# Mutating an antibody against a Rouxiella aceris DUF3757 protein

The starting design is an antibody Fv that surrounds Tyr74 of its target, a DUF3757 domain-containing protein from Rouxiella aceris. Heavy Asn33, His35 and Asp99 hydrogen-bond to that tyrosine, while CDR-H3 extends toward target Leu96, Asp100 and Lys101. The light chain lies across the target's strands, reaching Ser53, Met73 and Asn80.

Target: MNKTTSFILLTVLLSPAVWAASCPSVTSVQKGCDEGDCKKISFEDENGKWAGSQSGLISRDINHFLQATRVKMYGGEGINCTYKTQGDGRVNISFLGKEDKLYSFKLSDKWLDQQDDIAICTATSHTHCSFEPKIAE

Starting design: VH: QVKLVESGGGVVQPGRSLRLSCEASGFTFSDSNMHWVRQAPGKGLEWVAVIYPDGNTIYYADSVKGRFTISRDNSKNTVFMQMDSLRAEDTAVYYCHRDTLTTLRLISYWGQGTLVTVSS VL: DIQMTQSPSTLSASVGDRVTITCRASQFIFDKVAWYQQKPGKAPKLLIYKADNLESGVPSRFSGSGSETHFTLTISSLQPDDVATYYCQEYFSQRLTFGQGTKVEIK

Co-folded model of the target and the binder:
Amino acid sequence: MNKTTSFILLTVLLSPAVWAASCPSVTSVQKGCDEGDCKKISFEDENGKWAGSQSGLISRDINHFLQATRVKMYGGEGINCTYKTQGDGRVNISFLGKEDKLYSFKLSDKWLDQQDDIAICTATSHTHCSFEPKIAE
Amino acid sequence: QVKLVESGGGVVQPGRSLRLSCEASGFTFSDSNMHWVRQAPGKGLEWVAVIYPDGNTIYYADSVKGRFTISRDNSKNTVFMQMDSLRAEDTAVYYCHRDTLTTLRLISYWGQGTLVTVSS
Amino acid sequence: DIQMTQSPSTLSASVGDRVTITCRASQFIFDKVAWYQQKPGKAPKLLIYKADNLESGVPSRFSGSGSETHFTLTISSLQPDDVATYYCQEYFSQRLTFGQGTKVEIK
């Protein structure tokens, strides 16, 4: 009789929820446009700082998310998020994080390994390509 | 103040060996990537090798792979390069180069270099 | 290996001139470019990192720009103290390739 009471009184302290980061919304990227022609973009969201630039036709109108890319590079790993703008225009936004550190990334099952050191996630929704940033020790 | 002091350069004949050393001070050596970069007389900079803080993650330029060995002793704040089977084209000033990298920042310091001359 | 193609090889200009040095990567390297200045008999000195970030203590007449595969170093008004050889370096790959250098001279 008293064994069941002991189990009921144990508070289950959950491990911190697995945080899934993802590429920024188009709205967040749009807000990050510089005052000029939006060649450069920088902003901060709940996952940290982001920065990037446009290539091809430069436009202040960012259309939609295209894909996320994880690359292994000198010193660590990077996440890049690609958006279509106008014509042949593209925005590439790189994850900078909450702290000025190097990062590695745990990728969700939505990512596909490509050639050496590259993984890609292509989706219509920017939240589909989730990942968990980890600070290098 | 950051200080990198290379030593071990000299004149040697082709096929011989030399060992370069670089003593470091003024920064946390055990957190830094250490490089060798060389410059042949009158020529440009050529990256040669890097060793990460763990002492086991190492990369070489193709021109030296299999002949040069980079190593480090974190307890002595020293990086080394063993240079075997030296060739005339290895003649250069060899710089010890330290970097510290974060997502936003690159910190870069160079030694003054040590001259290696390979000639018959 | 990533190739960094730097141009011009030699640049001669007058004091006060705007000068531009270019560097092209053989593949996409994001913004992972550093620019170095080297004076005769001296070790290189970092000027620019992450394509367009000015290192502390570098005069504001130096600037960098570019992303992906095309990068520039600009000196807005050339000074006598700027006579040197300039190098770009990619730090995207594990192999950290330099450009071949640009020697800048005063006419």

All structures and binding effects here are computed and would need experiments to confirm them. Numbering is sequential along each chain. Antibody residues are labelled heavy or light, and all others are the target's. Each design is built on and compared with the reference, the best design so far.

## Light Q94V

Q: Light Gln94 in CDR-L3 hydrogen-bonds to the backbone of Met73. What does valine do here?

A: It is predicted to impair binding severely, and no reliable pose emerges. Valine probably lacks the reach and polarity this spot needs.

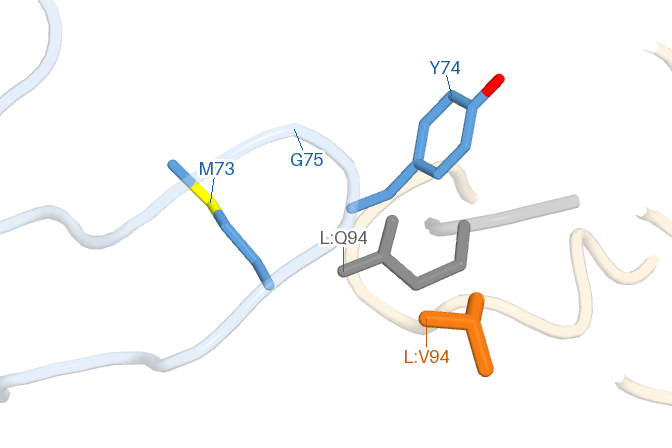
Light Q94V near target Met73, Tyr74 and Gly75, with the old side chain gray, the new one orange and target residues blue. Throughout, dashed lines are the polar contacts of just the one model drawn; some don't hold up in repeat predictions, and the text doesn't count them.

## Heavy L101F

Q: Heavy Leu101 in CDR-H3 rests against Tyr74 and Leu102. How does phenylalanine fare?

A: The predicted effect is strongly negative. The antibody finds no dependable placement, perhaps because the ring crowds Tyr74.

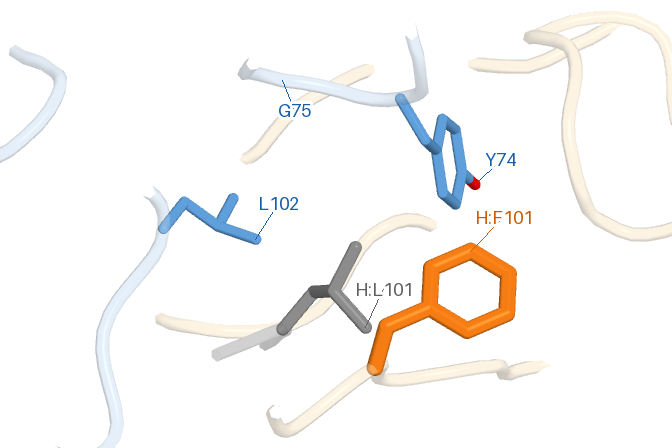
Heavy L101F beside target Tyr74, Gly75 and Leu102.

## Light F30M + L96N

Q: Light Phe30 in CDR-L1 touches Asn80, and light Leu96 in CDR-L3 touches Tyr74. What happens with methionine and asparagine, respectively?

A: The pair is predicted to improve binding and becomes the reference. Both residues keep their partners, while light Asp52 trades its salt bridge with Lys40 for packing and a backbone hydrogen bond. Flexible methionine may help the light chain settle, but the two mutations' contributions cannot be separated here.

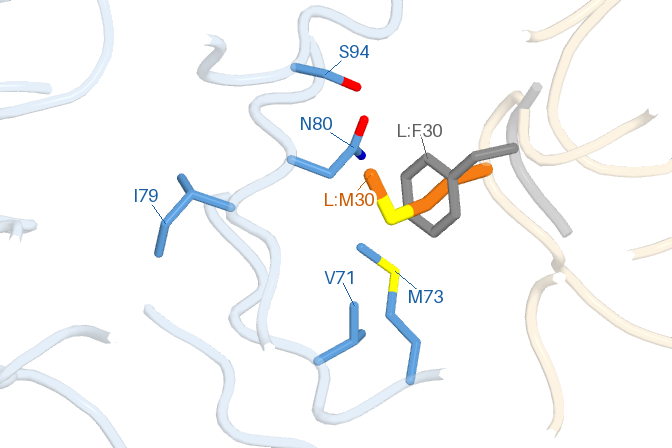
Light F30M among target Val71, Met73, Ile79, Asn80 and Ser94.

## Heavy L101F on the new reference

Q: Heavy Leu101 now touches only Tyr74. How does phenylalanine do in this setting?

A: It is predicted to destabilize the complex. The ring reaches Leu102 as well, but heavy His35 and light Asn96 lose their packing against Tyr74, suggesting that its bulk disturbs the pocket.

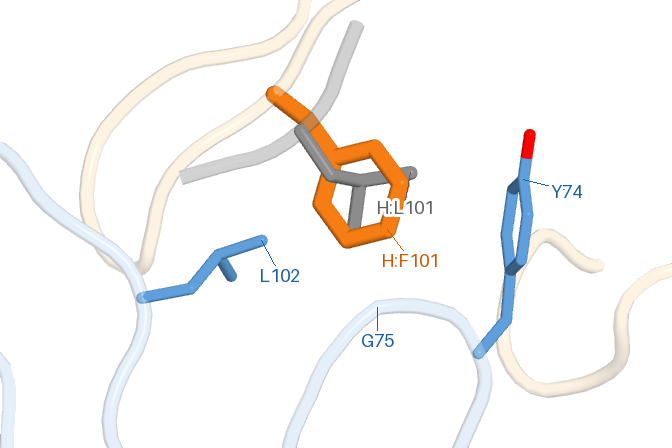
Heavy L101F with target Tyr74, Gly75 and Leu102.

## Heavy N33L

Q: Heavy Asn33 in CDR-H1 both packs against Tyr74 and hydrogen-bonds to it. What about the similarly sized leucine?

A: This is predicted to be very damaging. Leucine still touches the tyrosine but cannot hydrogen-bond to it, the likely cost. Heavy Tyr52 and light Gln94 also lose their packing on the ring.

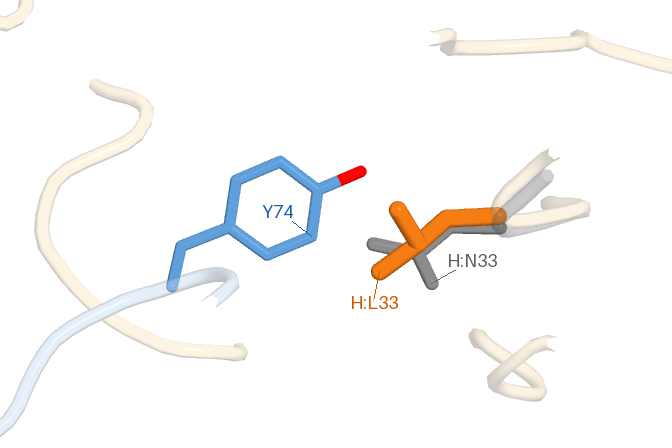
Heavy N33L next to target Tyr74.

## Heavy L104M

Q: Heavy Leu104 in CDR-H3 lies against Leu96 and Asp100. What does methionine bring?

A: It is predicted to be advantageous and is carried forward. The partners stay the same, so contacts alone do not explain the gain. An unbranched chain may simply fit this surface more comfortably.

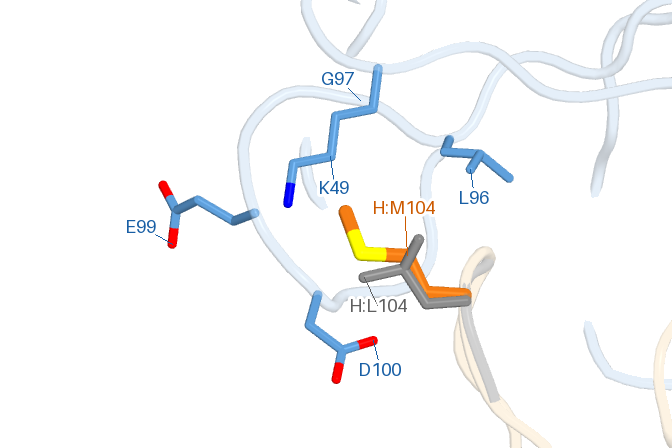
Heavy L104M among target Lys49, Leu96, Gly97, Glu99 and Asp100.

## Light M30Y + Y91W

Q: Light Met30 contacts Asn80, while light Tyr91 in CDR-L3 only grazes Tyr74. What follows from enlarging them to tyrosine and tryptophan?

A: Together they are predicted to impair binding. Neither gains a partner, and the light framework loses a hydrogen bond to Ser53 and a salt bridge to Arg90. Either ring could be shifting the chain.

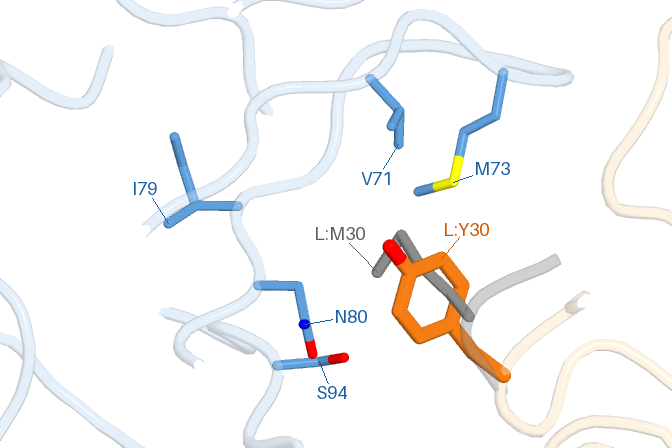
Light M30Y among target Val71, Met73, Ile79, Asn80 and Ser94.

## Heavy T102N

Q: Heavy Thr102 in CDR-H3 hydrogen-bonds to Asp100 and packs against it and Lys101. How does asparagine, also polar, compare?

A: The predicted effect is sharply negative, with no trustworthy pose. Polarity alone seems insufficient, and threonine's compact shape may be what positions the hydrogen bond.

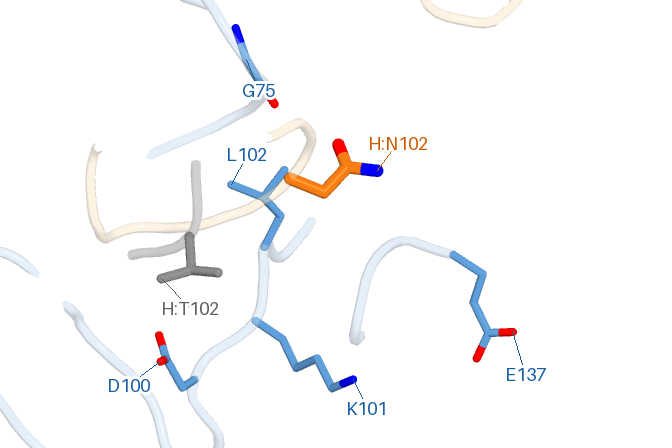
Heavy T102N laid onto the reference pose, with target Gly75, Asp100, Lys101, Leu102 and Glu137.

## Light D52Y

Q: Light Asp52 in CDR-L2 touches Lys40 and bonds to it through the backbone. What happens when tyrosine replaces the acid?

A: Tyrosine is predicted to stabilize the complex and joins the reference. It keeps the Lys40 contacts, lies across Ala51, Gly52 and Ser53, and hydrogen-bonds to the backbones of Ala51 and Gly52. These small residues probably leave the strand exposed enough for both ring and hydroxyl to engage it.

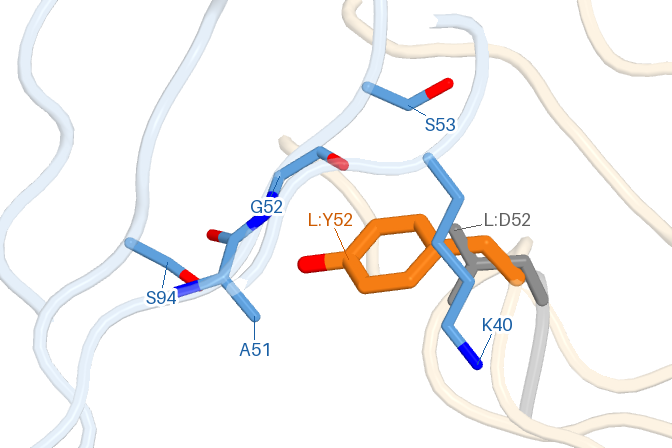
Light D52Y with target Lys40, Ala51, Gly52, Ser53 and Ser94.

## Heavy L101I

Q: Heavy Leu101 still leans on Tyr74. Does its isomer, isoleucine, make a difference?

A: It is predicted to be tolerated, without gain, so leucine stays. Isoleucine adds a contact with Gly75, while light Asn96 loses its own with Tyr74. An aliphatic chain of this size seems to fit with either branching.

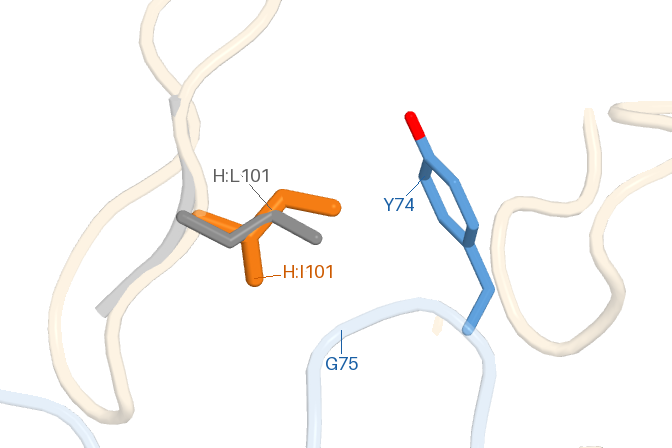
Heavy L101I beside target Tyr74 and Gly75.

## Light Y91D

Q: Light Tyr91 has only glancing contact with Tyr74. What does aspartate do there?

A: It is predicted to destabilize the complex greatly. Contact with Tyr74 remains marginal, but light Met30 slips off Met73 and Ser94. The ring may support the surrounding loops in a way a small charged residue cannot.

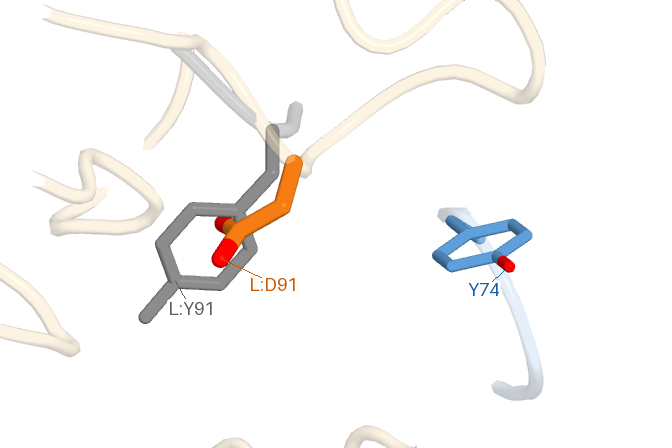
Light Y91D near target Tyr74.

## Heavy T103F

Q: Heavy Thr103 in CDR-H3 hydrogen-bonds to the backbones of Leu96 and Lys101 and packs against Leu96 and Tyr103. How does phenylalanine fare?

A: It is predicted to be highly damaging, leaving the pose unresolved. The lost hydroxyl and the added bulk could both contribute.

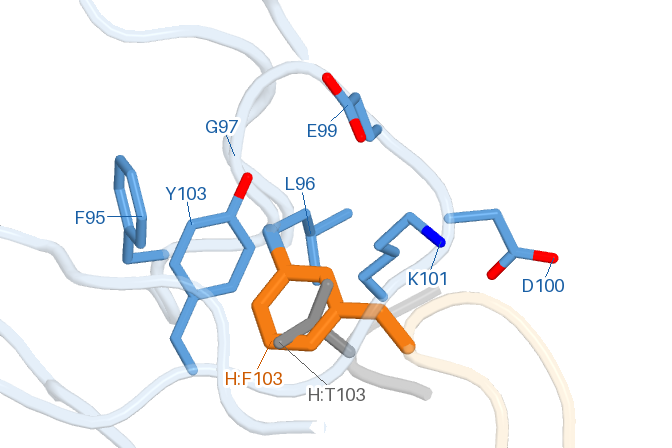
Heavy T103F with target Phe95, Leu96, Gly97, Glu99, Asp100, Lys101 and Tyr103.

## Heavy T103V + light M30N

Q: Heavy Thr103 bonds to the target's backbone, and light Met30 now touches Met73, Asn80 and Ser94. What about valine and asparagine, respectively?

A: The combination is predicted to impair binding badly, and no convincing pose forms. Valine keeps threonine's shape without its hydroxyl, and asparagine offers less nonpolar surface than methionine. Either could be responsible.

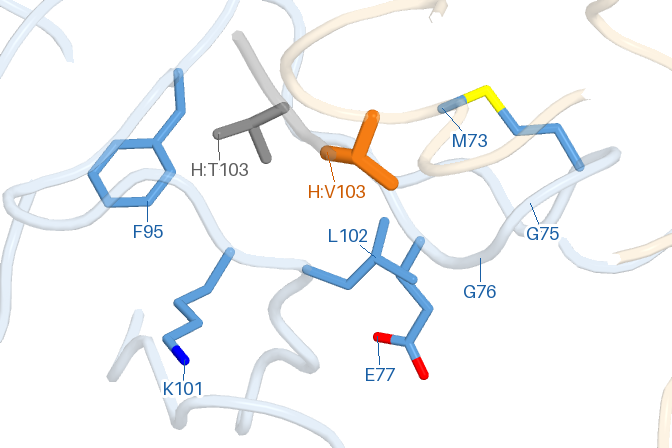
Heavy T103V laid onto the reference pose, with target Met73, Gly75, Gly76, Glu77, Phe95, Lys101 and Leu102.

## Heavy Y52M

Q: Heavy Tyr52 in CDR-H2 sits against Tyr74. What changes with methionine?

A: The predicted effect is roughly neutral, and the reference stands. Methionine makes the same contact, so this wall of the pocket apparently need not be aromatic.

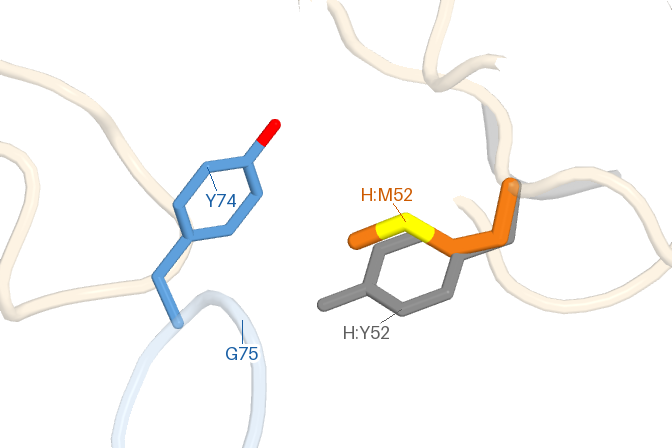
Heavy Y52M beside target Tyr74 and Gly75.

## Heavy N33V

Q: Heavy Asn33 retains its packing and hydrogen bond with Tyr74. How does the smaller valine do?

A: Valine is predicted to impair binding. Like leucine, it preserves the packing and drops the hydrogen bond, which points to that bond as the important feature.

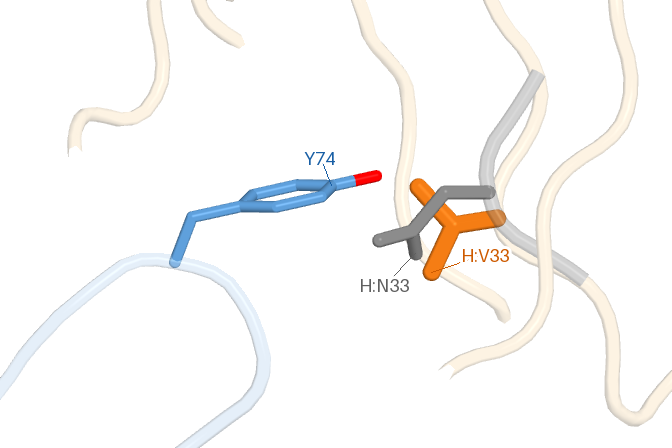
Heavy N33V next to target Tyr74.

## Light F28S

Q: Light Phe28 in CDR-L1 just brushes Val71 and Asn80. What happens with serine?

A: The predicted effect is strongly negative. Serine makes no lasting target contact, and light Met30 loses Met73. The phenyl ring may help shape the loop, though its sparse contacts hardly explain so large an effect.

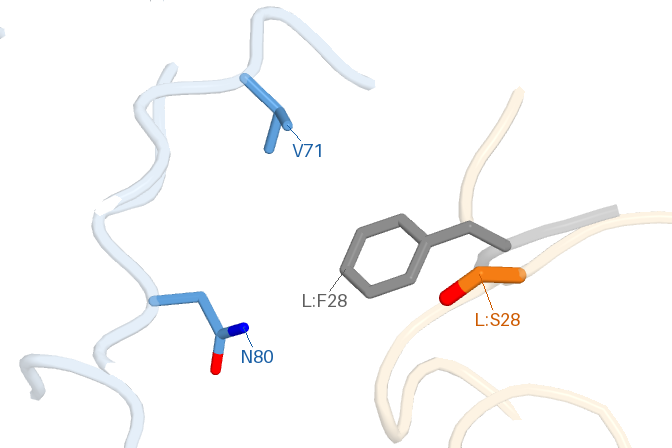
Light F28S near target Val71 and Asn80.

## Light N96L

Q: Light Asn96 packs against Tyr74. What does restoring the original leucine do?

A: The reversal is predicted to be tolerated, with little change, and asparagine stays. Leucine touches Tyr74 too. This hints that light F30M drove the earlier paired gain, although the background has since changed.

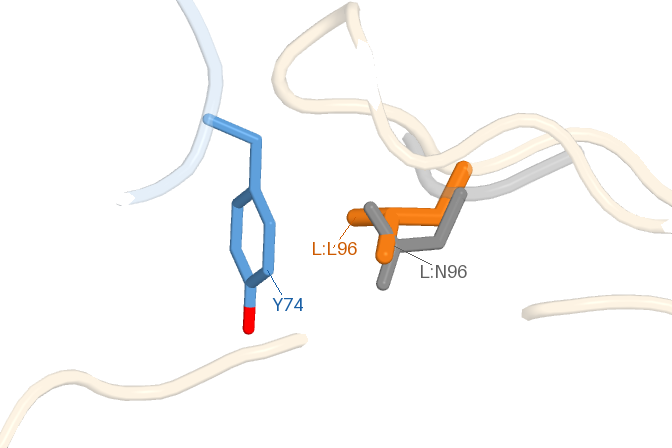
Light N96L beside target Tyr74.

## What this target wants

The best design carries heavy L104M and light F30M + D52Y + L96N. It has a confidently modelled interface and is predicted to bind far better than the starting design.

Final design: VH: QVKLVESGGGVVQPGRSLRLSCEASGFTFSDSNMHWVRQAPGKGLEWVAVIYPDGNTIYYADSVKGRFTISRDNSKNTVFMQMDSLRAEDTAVYYCHRDTLTTMRLISYWGQGTLVTVSS VL: DIQMTQSPSTLSASVGDRVTITCRASQFIMDKVAWYQQKPGKAPKLLIYKAYNLESGVPSRFSGSGSETHFTLTISSLQPDDVATYYCQEYFSQRNTFGQGTKVEIK

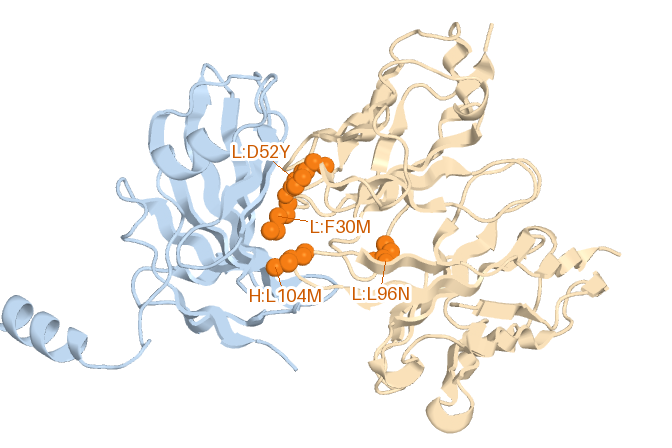
The final complex, with the target pale blue, the antibody pale orange and side chains that differ from the start as orange spheres.

The predictions favor a snug, partly polar pocket around Tyr74. Heavy Asn33 supplies a hydrogen bond that neither leucine nor valine replaces, alongside those from the untested heavy His35 and Asp99. Heavy 101 suits leucine or isoleucine but not phenylalanine. Heavy 52 accepts tyrosine or methionine, and light 96 asparagine or leucine.

Against the target's Leu96 to Lys101 stretch, they favor small hydroxyl-bearing threonines at heavy 102 and 103, followed by flexible methionine at heavy 104. Along the strands, they favor tyrosine at light 52 to cover Ala51 through Ser53 and, less certainly, methionine at light 30.

The changes to avoid are those that remove polar partners, as valine does at light Gln94, crowd the Tyr74 pocket, or put small polar residues in place of light Phe28 and Tyr91. Those rings make little contact with the target, yet predicted binding falls steeply without them.